User: How can a binder satisfy the backbone hydrogen bonds of a target's strands while covering hydrophobic side chains and accommodating nearby charges? The target here is ferredoxin-NADP(+) reductase from Enterobacterales.

Target: MRYPVDAGDRHCAGPYLSILQEGKDLERFNNLVLVHAVRYAADLSYLPLMRELEQRYAGKLRIQTVVSRETVEGSLTGRVPFLIETGALEEAVGLPMTTDTSHVMLCGNPQMVRDTQQLLKRPGR

Starting minibinder: QEIEKNGNQLIPVPADPDADEDDEDVAMMYFQGSKEDAKKNREAFERIAKRAEAKVKAAFEARKQ

Model: This design pairs its strands with the target's, lays a helix across nonpolar residues and offers an acidic loop to target arginines. All structures and outcomes here are predictions, so experiments might disagree.

User: Is binding lost with binder mutations P14T/P17I?

Model: No, it's predicted to be preserved, and the starting design remains the current lead. Neither proline makes steady contact. T14, in the first strand, gains a backbone hydrogen bond with target L106, and loop residue I17 meets target G108, but contacts with target N109 and P110 are lost.

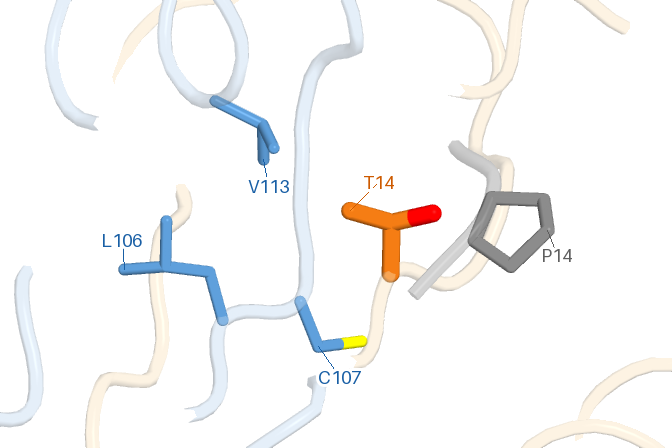
P14T, superposed with the old side chain gray and the new orange, beside target L106, C107 and V113 in blue. Dashes in these pictures mark polar contacts in a single prediction; only those that persist from model to model count as bonds in the text.

User: Does P14M/S34V retain, exceed or fall short of the current lead's binding?

Model: It exceeds it in the prediction and becomes the lead. M14 forms backbone bonds with target L106 and G108 and lies against target Y16, M105 and C107. Loop position 34 only grazes target N30 either way. Methionine's nonpolar reach may supply what threonine lacks, though neither mutation is tested alone.

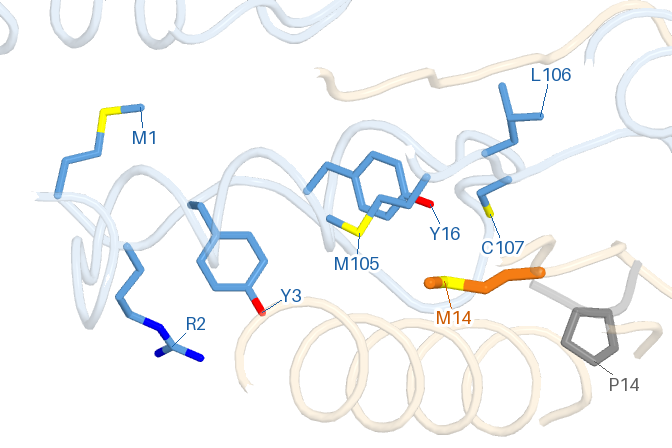
P14M with target Y16, M105, L106 and C107.

User: I'm curious whether D25L/R47K holds the target more firmly.

Model: No, just as firmly by prediction, so the lead stays. Loop residue L25 trades aspartate's hydrogen bonds to target H11, C12 and H36 for contact with target V38, which may compensate. In the helix, K47 gives up arginine's salt bridge to target D25.

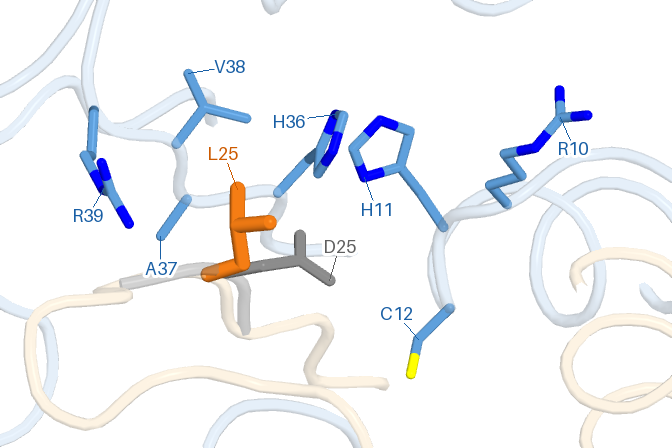
D25L with target H11, C12, H36 and V38.

User: Is binding lost with M28D/F31E?

Model: Yes, predicted binding declines sharply, and the binder sits differently. In the lead's second strand, M28 nestles among target V35, I84, M97, V104 and L106, and F31 among target L26, F29, L32 and M105. D28 instead pairs with target R2, while E31 keeps only target M105. Burying carboxylates in the original sites is probably too costly.

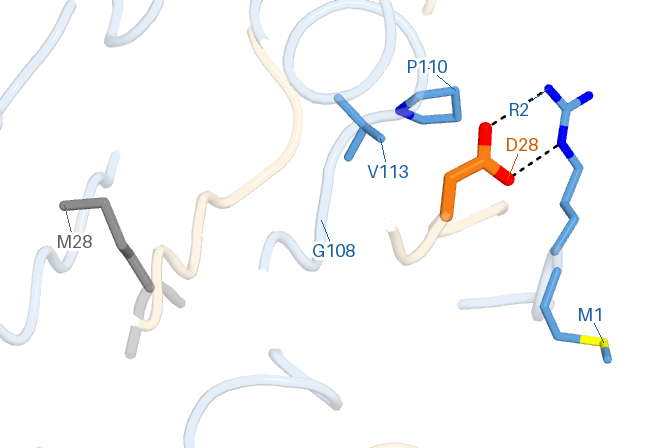
M28D, superposed, with target R2, G108, P110 and V113.

User: How does E2Q/K40H compare with the current lead?

Model: It retains the modelled binding and isn't adopted. Position 2 has no lasting contact either way, and helix residue H40 rests against target R28 as lysine does.

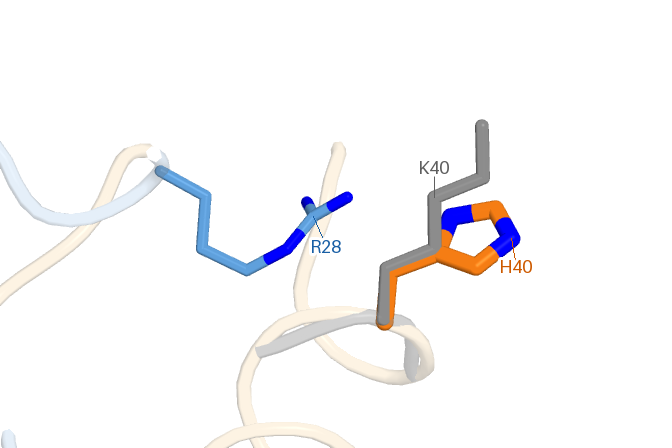
K40H with target R28.

User: Does A19Y/F45Q bind more firmly?

Model: No, less firmly in the prediction. Helix residue F45 covers target H103, V104 and M105. Q45 meets target F29 and bonds to the target H103 backbone, but leaves the other two. Loop residue Y19 adds target P110 to alanine's contact with target N109. Lost nonpolar cover may outweigh these gains.

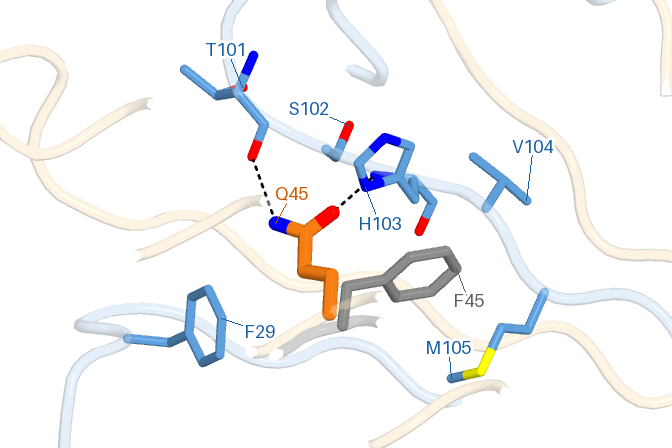
F45Q with target F29, H103, V104 and M105.

User: Is binding lost with E21V/D25E?

Model: Yes, computed binding falls steeply, with a different pose. Loop position 21 stays peripheral, while E25 abandons aspartate's hydrogen bonds for target R2 and P110. Since leucine is tolerated there, losing aspartate's side-chain bonds doesn't explain the drop.

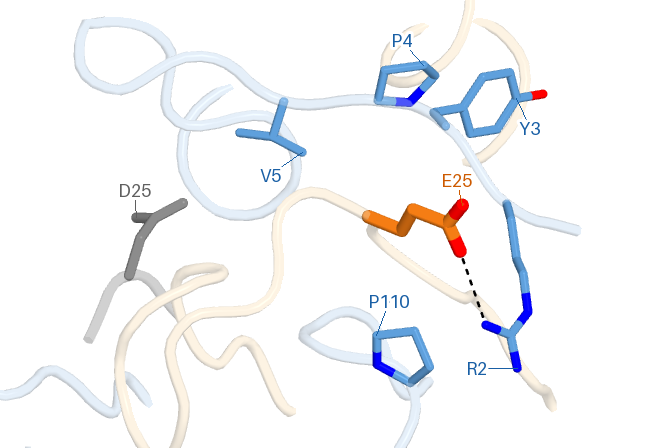
D25E, superposed, with target R2 and P110.

User: Determine whether Q9R/Y30R retains, exceeds or falls short of the lead's binding.

Model: It's predicted to exceed it, and this mutant becomes the current lead. Loop residue R9 hydrogen-bonds to the target R125 backbone, whereas glutamine hardly engages. Strand residue R30 loses tyrosine's bond to target S102 but keeps its contacts with target V33, L95, M97 and V104, plausibly through arginine's long hydrocarbon stem. Binder L10 also gains backbone bonds to target H103 and V104. Either mutation could be responsible.

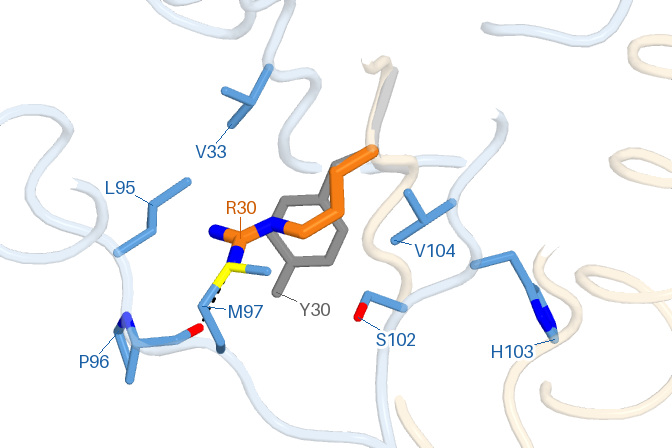
Y30R with target V33, L95, M97, S102 and V104.

User: Does I11V/A27S leave the target more firmly bound?

Model: No, less firmly, as modelled. Loop residue V11 loses isoleucine's reach to target Q117 and L120, and binder L10's backbone bonds disappear. Strand residue S27 stays against target C12 and Y16 and adds hydrogen bonds to target A13 and H36, apparently too little to offset the loosened loop.

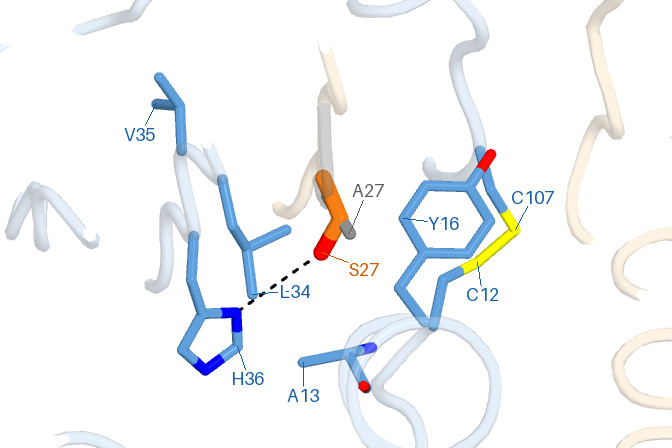
A27S with target C12, A13, Y16 and H36.

User: Is binding lost with G7E/A44S?

Model: Yes, expected binding declines greatly. Helix residue S44 keeps target F29 but loses target R28. E7 skims the target where glycine has no steady contact, and binder R9 and L10 lose hydrogen bonds. The loop may need glycine's flexibility, but the cause is uncertain.

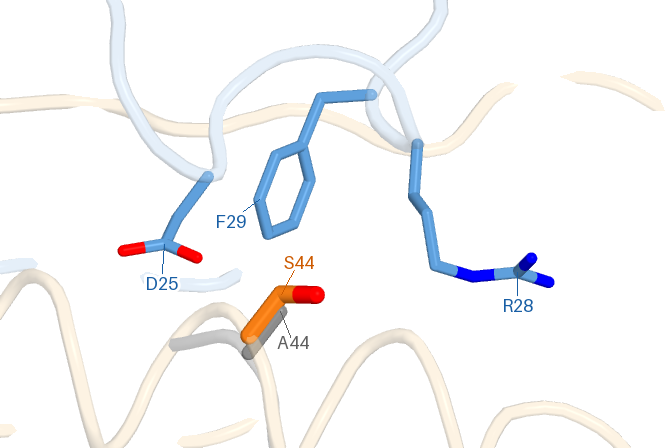
A44S with target D25, R28 and F29.

User: Where does F31T/N41Y stand against the lead?

Model: Its predicted binding falls far short. The mutant can't be placed reliably, so its contacts are unknown. In the lead, F31 fills a hydrophobic patch and helix residue N41 hydrogen-bonds to target R28. Threonine may be too small, or tyrosine too bulky.

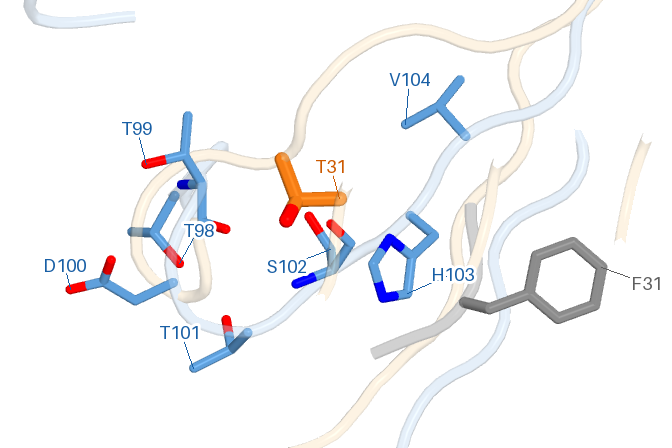
F31T, overlaid on the lead's pose, with target residues T98 through V104.

User: I'm curious whether A15Q/A27G binds more firmly.

Model: No, about as firmly in the model, and the lead is unchanged. Q15, in the first strand, touches target P110 as alanine does. G27 sheds contacts with target C12, A13 and Y16 but keeps its backbone pairing with target C107, suggesting the methyl group is dispensable.

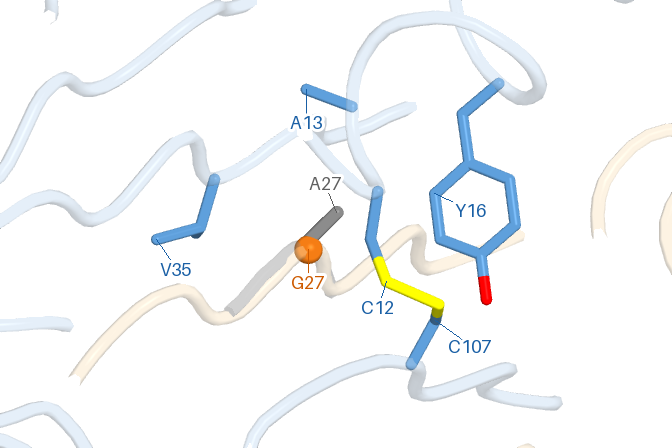
A27G with target C12, A13, Y16 and C107.

User: Is binding lost with M14N/D16S?

Model: Yes, predicted binding declines. Both positions keep their backbone bonds, but N14 loses target Y16 and M105, and loop residue S16 fits less closely against target G108. This fits a nonpolar preference at position 14, although M14 loses those same contacts in some tolerated mutants.

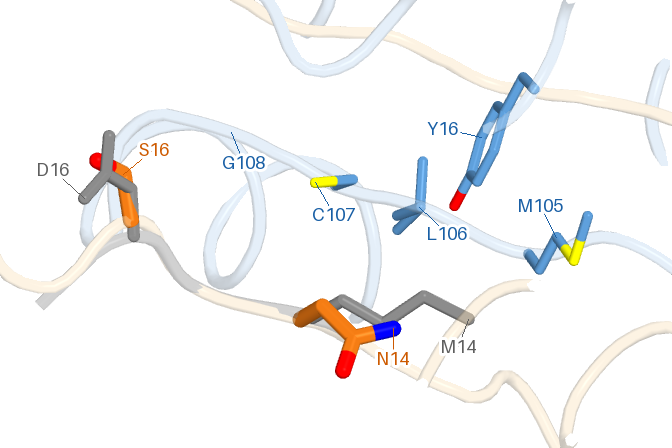
M14N/D16S with target Y16, M105, C107 and G108.

User: Does D23E/F45Y match, exceed or fall short of the lead?

Model: It falls short in computed binding. Loop residue E23 loses aspartate's salt bridge to target R10. Y45 keeps phenylalanine's contacts and adds a bond to the target V104 backbone. The missing bridge or the cost of burying a hydroxyl could be responsible.

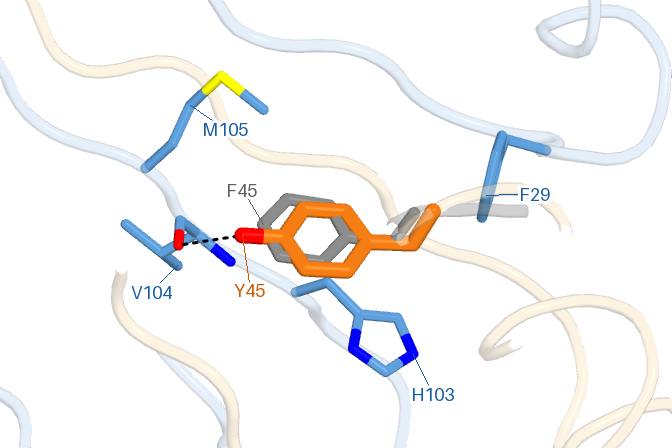
F45Y with target H103, V104 and M105.

User: Would D25V/D37P hold the target more firmly?

Model: No, less firmly by prediction. V25 keeps its backbone bond with target N109 but loses the bond to target H36, and loop residue P37 forfeits a salt bridge with target R28. Given leucine's tolerance at position 25, valine's branching or the proline may be the difficulty.

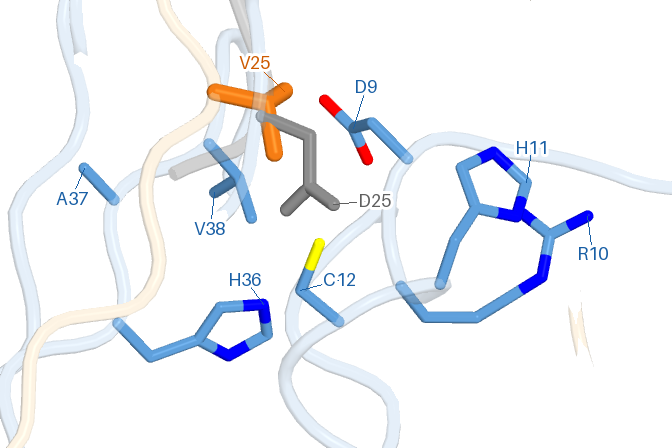
D25V with target H11, H36 and V38.

User: Is binding lost with G33A/I48V?

Model: Yes, modelled binding drops sharply and the pose shifts. Loop residue A33 pairs with target S102 rather than T101, helix residue V48 exchanges target F29 for M105, and binder L10 loses its backbone bonds. The added methyl may disturb the strand alignment, though the shorter helix side chain could also contribute.

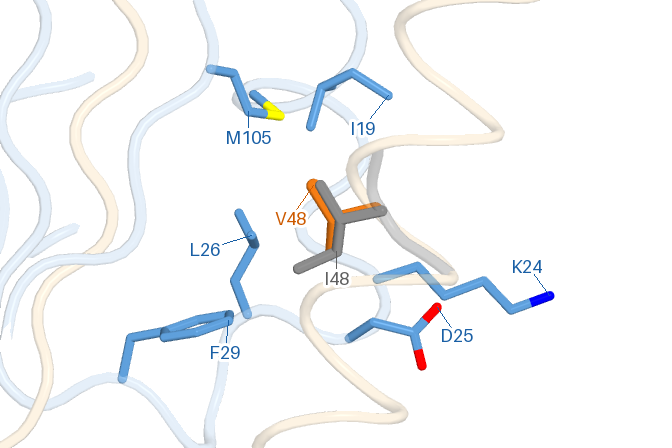
I48V with target D25, L26, F29 and M105.

User: Which design is best overall, and what does this target want?

Model: The best carries Q9R/P14M/Y30R/S34V and is predicted to bind far better than the start, with a confidently modelled interface.

Final sequence: QEIEKNGNRLIPVMADPDADEDDEDVAMMRFQGVKEDAKKNREAFERIAKRAEAKVKAAFEARKQ

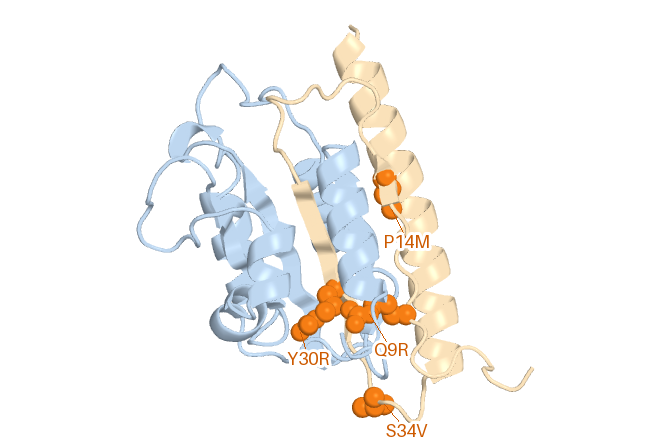
The final complex, with the target pale blue, the binder pale orange and the mutated side chains as orange spheres.

The predictions favor backbone pairing along binder positions 10–16 and 25–33, supported by hydrophobic side chains at I11, M14, M28, M29, F31 and F45. Arginine suits positions 9 and 30, and position 27 accepts alanine or glycine. Around this core, binder D23, E24 and D37 meet target arginines.

They disfavor charged or polar replacements at 28, 31 and 45, and suggest keeping G7, G33, A44 and I48, although paired mutations leave individual contributions uncertain. An extra hydrogen bond is not expected to help reliably when it comes with lost nonpolar contact or backbone pairing.